Reshaping an antibody Fv against a YdhG-like domain-containing protein

The target, a YdhG-like domain-containing protein: MRKVILESDPDLTEEWKWNSAVWTRSGLVCSAGAFKDHVKVNFFNGASLEDPKGLFNAGLDAKKTRAIDFSERDNIDGSALKDLVRAAVAHNLSAGKKK

The starting antibody Fv: VH: EVQLVESGGDLVKPGGSLKLSCAASGFTFSEYWMSWVRQTPDKRLEWVATIEPDGDETYYPDSVKGRFTISRDNAKNTLYLQMSSLKSEDSAMYYCARGSPYFAYTLEYWGQGTLVTVSA VL: DIVMTQSPSSLTVTAGEKVTMSCTSSQSLYYKLFEKNGLTWYQQKPGQPPKVLIYWASKRESGVPDRFTGSGSGTDFTLTISSVQAEDLAVYYCQNVKTDSLTFGGGTKLELK

Modelled complex:
Amino acid sequence: MRKVILESDPDLTEEWKWNSAVWTRSGLVCSAGAFKDHVKVNFFNGASLEDPKGLFNAGLDAKKTRAIDFSERDNIDGSALKDLVRAAVAHNLSAGKKK
Amino acid sequence: EVQLVESGGDLVKPGGSLKLSCAASGFTFSEYWMSWVRQTPDKRLEWVATIEPDGDETYYPDSVKGRFTISRDNAKNTLYLQMSSLKSEDSAMYYCARGSPYFAYTLEYWGQGTLVTVSA
Amino acid sequence: DIVMTQSPSSLTVTAGEKVTMSCTSSQSLYYKLFEKNGLTWYQQKPGQPPKVLIYWASKRESGVPDRFTGSGSGTDFTLTISSVQAEDLAVYYCQNVKTDSLTFGGGTKLELK
């Protein structure tokens, strides 16, 4: 998971803040946190992203965020996850260009 | 300066109810995960409840699930803990604690606490 | 729930001594998706709320002196103070990092002779 996210964009900044991994590029991209039976990855602007493979499975009613809950035993679709991360980066870059 | 000020702690009888408040200032309250943690007389720390920044999801240990409700009013910068069916083992100092914008696991800033005593 | 067990419950030492205390968990805290162990150490000085000392088992919080070292993996973790100072008098707690199951150890009280 972490390696897949980092491979999505060489200019991502990774920080381990307050027991969360946070990835940024021109703003917040996603974060990951631990839960009892799963790991959650939050996409801060996930509601604005296309999700053609249906990876988002949590926070589906949230105004801006979307999330992916992974169990430790899940196989991660690395290609789909990279596509979401790249979409989130593209969203941040286009927001900066507008003003 | 970040401030968290708890209030509403009192002496109550078993089976009673109490509502705690935590007034927050010095930061954008609506952006942060918030928690309640209690410290019992024997100095043990027990997590009590956690709430997401927008209030959509809440989390509780089995010991208080169904009896306690965490809530927040982001317009008033206030965190709440509604307690019911109180037991003597609920006697503790109750701390309001600020998590992060991302998750509530590390509790960076804590208030000074409000004392709850449950006795016959 | 994850049970966090700390030992010893208290220590009395002389200033300048090396101190080691232990924290064990009923389940592994190693998250392969993170490649990290999800354990936080807190310090609580008398009359104060707890404060973060070490996160992700081994990373010092900003402003924490180099004499504090966290180590361990899986179920077994250690906090070491290489040369205890008077301001280190406190109770030390470990905590798992699960957002929906934040359980603490029972604490280790550090006292100076």

The site spans the target's strands and loops around W16–V22 and S31–K40, together with its N-terminus. VH CDR-H3 lies against W18 and N19, while VL CDR-L1 and CDR-L3 flank A34–K36. Binder residues are marked VH or VL, unmarked residues belong to the target, and numbering is sequential along each chain. All structures and binding effects here are predicted by computation, and none has been measured.

1. What does VH Y105→D do to the starting design? It is computed to be favorable. In CDR-H3, the tyrosine simply rested against N19. Aspartate keeps that contact and hydrogen-bonds to the N19 backbone and to S20, while VL Y55 and VL W56 pick up W18. A short hydrogen-bond acceptor seems to suit this polar turn better than a ring. This mutant becomes the current lead.

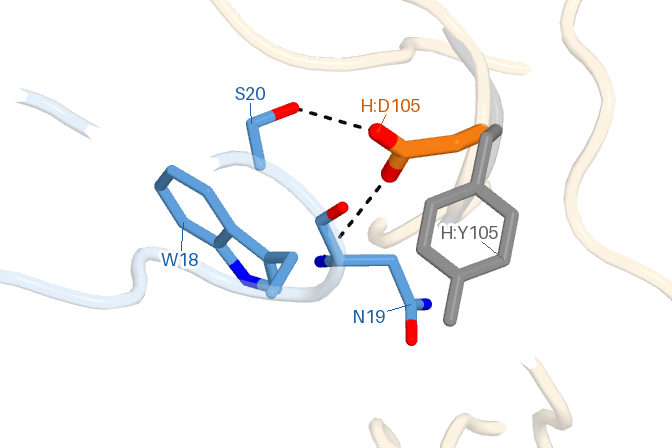
VH Y105→D beside W18, N19 and S20, with the old side chain gray, the new one orange and target residues blue. Dashes in these pictures mark polar contacts in a single prediction; only those that persist from model to model count as bonds in the text.

2. How does VL L33→V fare in CDR-L1? The calculation sees essentially no difference. Leucine lay against M1 and V39, whereas valine meets M1 and F70, and neighboring VL F34 loses A34. One hydrophobic contact apparently substitutes for another. The current lead keeps leucine.

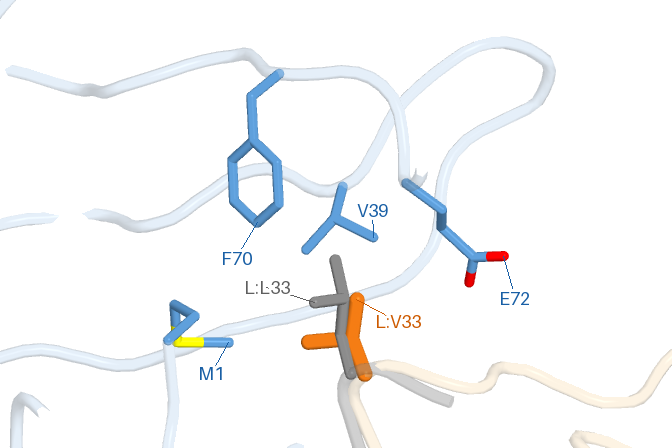
VL L33→V with target M1, V39, F70 and E72.

3. What about VL L33→K together with VL D100→N? The pair is strongly disfavored by the calculation. The leucine had touched M1 and V39, and the CDR-L3 aspartate lay against F35 and K36, hydrogen-bonding to the K36 backbone. The mutant cannot be placed reliably, so its contacts are unknown. Putting charge on a hydrophobic patch could be costly, as could removing an acid beside K36, but the effects cannot be separated. Neither mutation is kept.

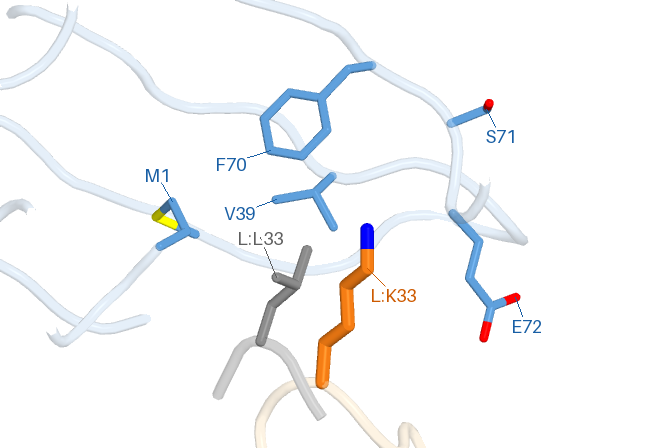
VL L33→K near target M1, V39, F70, S71 and E72.

4. Back in CDR-H3, what follows from VH S100→N? This mutant is expected to be a stronger binder. Serine touched only W18. Asparagine also lies against K17 and hydrogen-bonds to its backbone and to S20, probably because the amide reaches partners that the hydroxyl could not. Elsewhere, VL Y31 gains V39 and a bond to the F35 backbone, while VL K98 loses its bond to K36. The mutant takes over as the current lead.

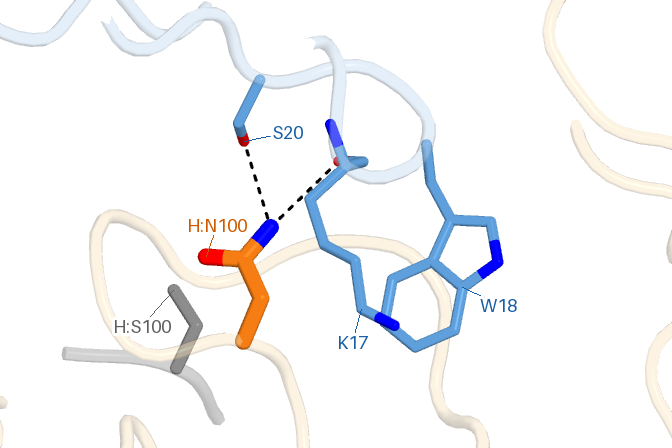
VH S100→N with target K17, W18 and S20.

5. Suppose we combine VH Y59→F and VL F34→L? The calculation favors the combination. In CDR-H2, the tyrosine's contact with F35 dwindles to a graze with phenylalanine. In CDR-L1, leucine retains W16, A32, A34 and V39 but gives up M1 and G33. The backbones of VL K32 and VL L33 now bond to E72, and VL E35 forms a salt bridge with R2, although VH Y102 loses S31 and VH T106 its bond to N19. The smaller side chain may let CDR-L1 settle differently, but neither mutation can be credited alone. Both enter the current lead.

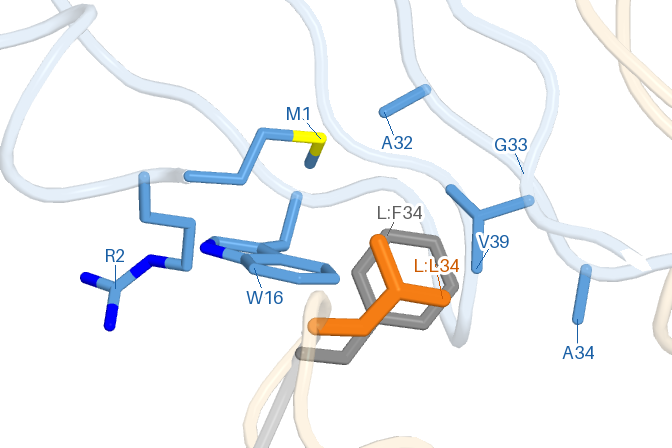
VL F34→L among target M1, R2, W16, A32, G33, A34 and V39.

6. What happens with VH Y102→S? A much weaker binder is expected. This CDR-H3 tyrosine lay against V22 and F44, while serine only skims V22 and S31. VH N100 also loses W18 and its bond to S20. The ring probably covers a hydrophobic surface and steadies the loop around it. Tyrosine stays.

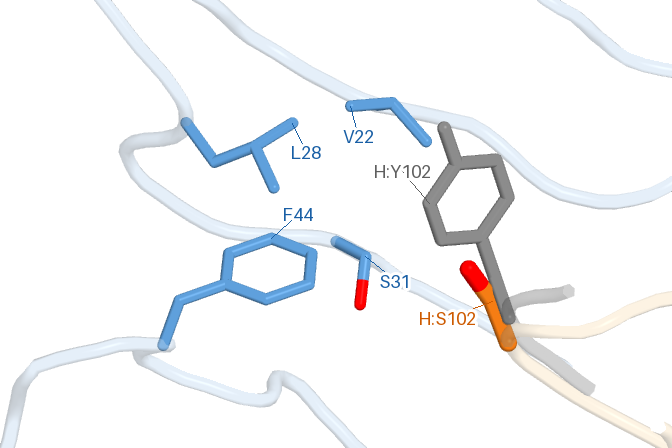
VH Y102→S with target V22, L28, S31 and F44.

7. And VH Y102→D, at the same position? It too is computed to be highly unfavorable, and the model finds no convincing way to seat the antibody. Like serine, aspartate lacks the bulk to cover V22 and F44, and its charge would be poorly accommodated there. Both results suggest a need for a large, mostly nonpolar side chain, so the current lead stands.

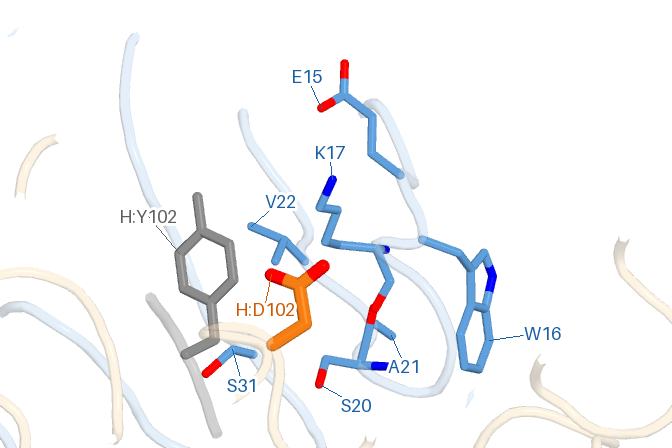
VH Y102→D laid onto the earlier design's pose, near target E15, W16, K17, S20, A21, V22 and S31.

8. Where do VH D105→S and VL G38→D take us? The calculation disfavors them heavily. The VH aspartate had bonded to both backbone and side chain of N19 and S20, but serine merely brushes the turn. In CDR-L1, glycine was marginally in touch with N19, and aspartate does little more than graze N19 and A34. The vanished hydrogen bonds are a plausible cause, though the new VL charge may contribute. Both mutations are dropped.

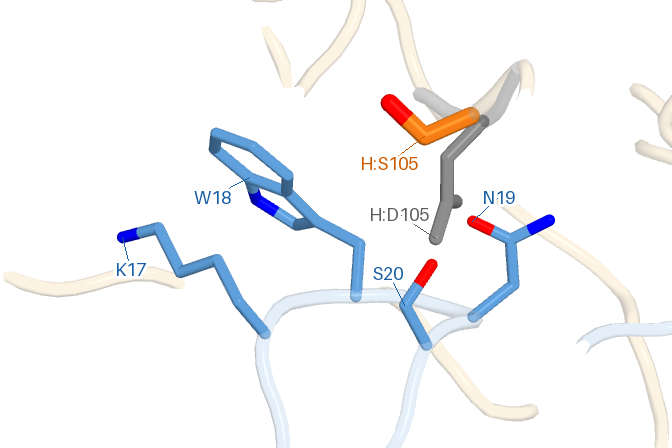
VH D105→S beside target K17, W18, N19 and S20.

9. What does one extra methylene do, in VH N100→Q? It is computed to be unfavorable. Glutamine keeps the K17 backbone bond and the contacts with K17 and W18, but misses S20. VL L34 also loses A32, while VL Y31 gains a bond to the K36 backbone. The longer amide probably fits the turn less well, and asparagine remains.

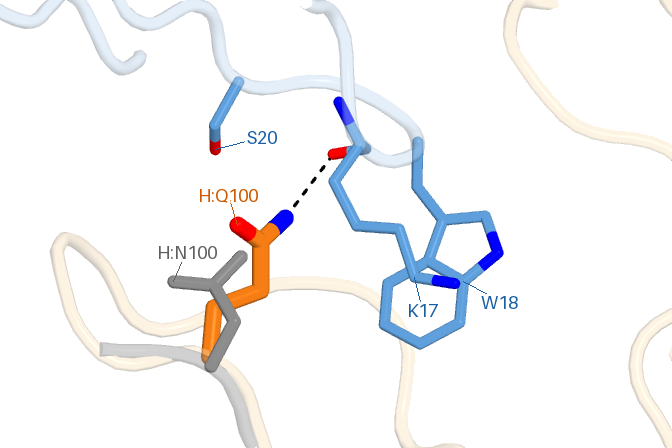
VH N100→Q with target K17, W18 and S20.

10. How is VL K36→F received in CDR-L1? Predicted binding is about unchanged. Lysine lay against W16, and phenylalanine adds N19, to which VL W56 now hydrogen-bonds. However, VL L34 loses A32 and VL K98 loses A34, so gains and losses may cancel. The current lead is unaltered.

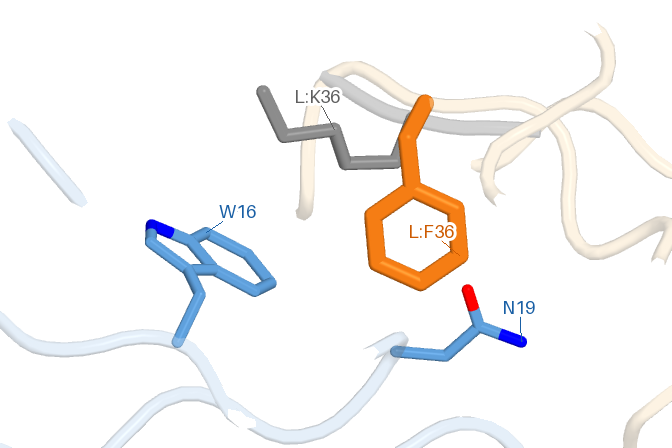
VL K36→F beside target W16 and N19.

11. What of VH D105→Y with VL K32→T, VL V97→S and VL T99→N? This mutant is expected to be a far weaker binder, and its placement is uncertain. It removes the aspartate that bonded to N19 and S20, reversing a favorable mutation. VL K32 had a backbone bond to E72, VL V97 skimmed N19 and A34, and VL T99 touched F35 and paired backbones with A34. The starting design bound in the model with that tyrosine, so the VL mutations may share the blame. None is retained.

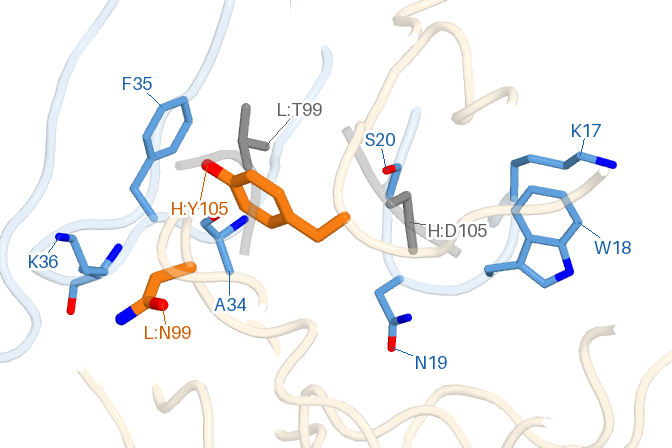
VH D105→Y and VL T99→N laid onto the earlier design's pose, with target K17, W18, N19, S20, A34, F35 and K36.

12. What comes of VH G99→F plus VL Y31→K? The pair is computed to be very unfavorable, with no trustworthy binding arrangement. The glycine only grazed W18, but a ring there might crowd CDR-H3. The tyrosine covered A34 and V39 and bonded to the F35 backbone, roles that a flexible, charged lysine may fill poorly. Either could be responsible, and both are discarded.

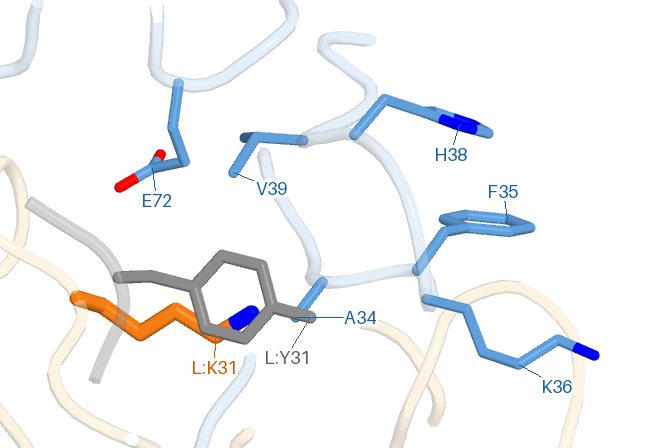
VL Y31→K laid onto the earlier design's pose, near target A34, F35, K36, H38, V39 and E72.

13. How do VH N100→M and VH T106→P behave together? They are sharply disfavored by the calculation. Both new residues still touch W18, but methionine loses K17 and the bond to S20. VH D105 also loses its bonds to S20 and the N19 backbone, which new contacts elsewhere apparently fail to offset. Methionine cannot stand in for an amide, and proline may distort the loop. The current lead stays.

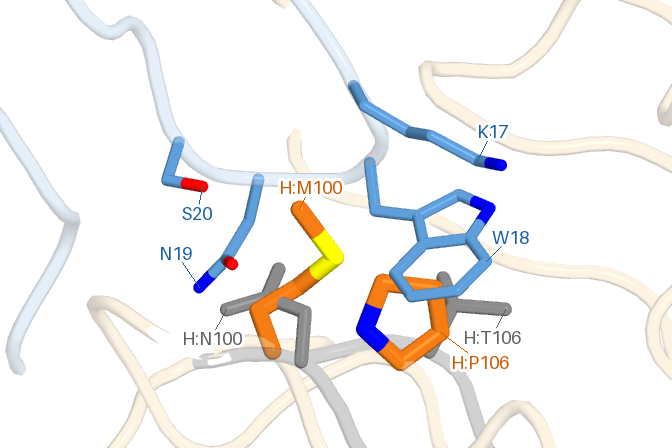
VH N100→M and VH T106→P with target K17, W18, N19 and S20.

14. Now what about VH F59→H, VL K36→F, VL G38→P and VL Y55→W? The calculation favors this set. Histidine, like phenylalanine, scarcely reaches F35. VL F36 extends from W16 to N19 and A34, VL P38 sits against N19 and A34, and framework VL W55 adds W16 to the tyrosine's W18 contact. VH T106 regains its bond to N19, though VH N100 loses its bond to S20. Broader ring contact around the tryptophans may explain the gain. Since VL K36→F was neutral alone, its companions or their combination must matter. All four join the current lead.

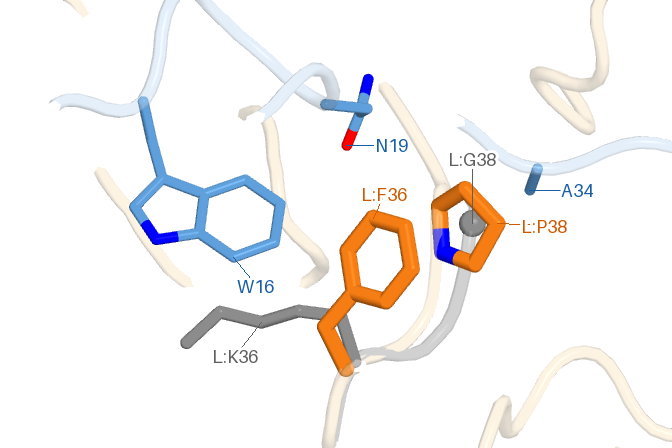
VL K36→F and VL G38→P with target W16, N19 and A34.

15. What results from VH Y102→E, VH F103→T, VL L33→P and VL T99→S? Binding is expected to be much weaker, and no dependable complex emerges. The VH rings had covered V22, F44, S31–G33, F35 and K40. VL L33 touched M1, V39, F70, E72 and I76, with backbone bonds to R2 and E72 that proline could disrupt, while VL T99 met A34 and F35. Losing VH Y102 was damaging before, but no single cause is isolated here. None is adopted.

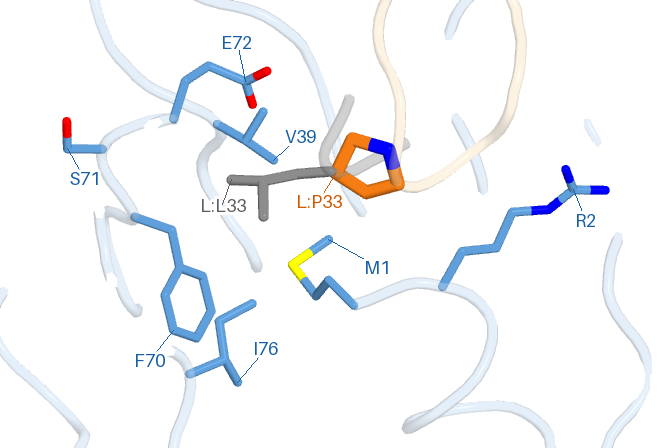
VL L33→P laid onto the earlier design's pose, near target M1, R2, V39, F70, S71, E72 and I76.

The best design overall is mutant 14, carrying VH Y59→H, VH S100→N, VH Y105→D, VL F34→L, VL K36→F, VL G38→P and VL Y55→W. Its interface is confidently modelled, and it is expected to be a far stronger binder than the start.

Its sequence: VH: EVQLVESGGDLVKPGGSLKLSCAASGFTFSEYWMSWVRQTPDKRLEWVATIEPDGDETHYPDSVKGRFTISRDNAKNTLYLQMSSLKSEDSAMYYCARGNPYFADTLEYWGQGTLVTVSA VL: DIVMTQSPSSLTVTAGEKVTMSCTSSQSLYYKLLEFNPLTWYQQKPGQPPKVLIWWASKRESGVPDRFTGSGSGTDFTLTISSVQAEDLAVYYCQNVKTDSLTFGGGTKLELK

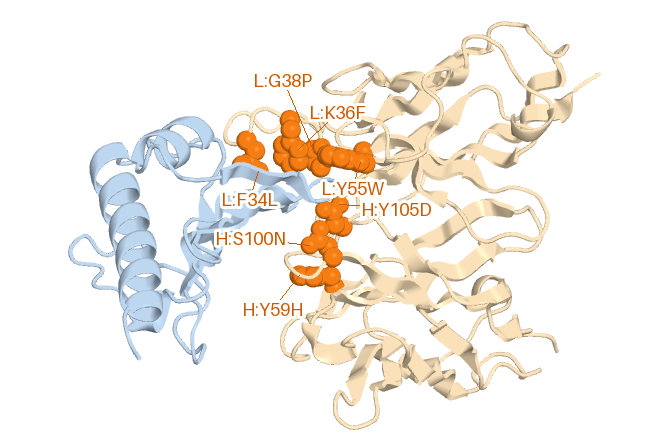
The final complex, with the target pale blue, the binder pale orange and side chains that differ from the start as orange spheres.

So what does this target want? The predictions favor short polar side chains at the K17–S20 turn, namely VH N100 and VH D105, and a large ring at VH 102 over V22 and F44. VH F103 and VL Y31 cover the S31–K40 stretch, though neither was changed alone. They favor leucine or valine at VL 33 and, as parts of combinations, VL L34, F36, P38 and W55 around the target's W16, W18, N19 and A34. They argue against small or acidic residues at VH 102, a longer side chain at VH 100, and giving up the aspartate at VH 105.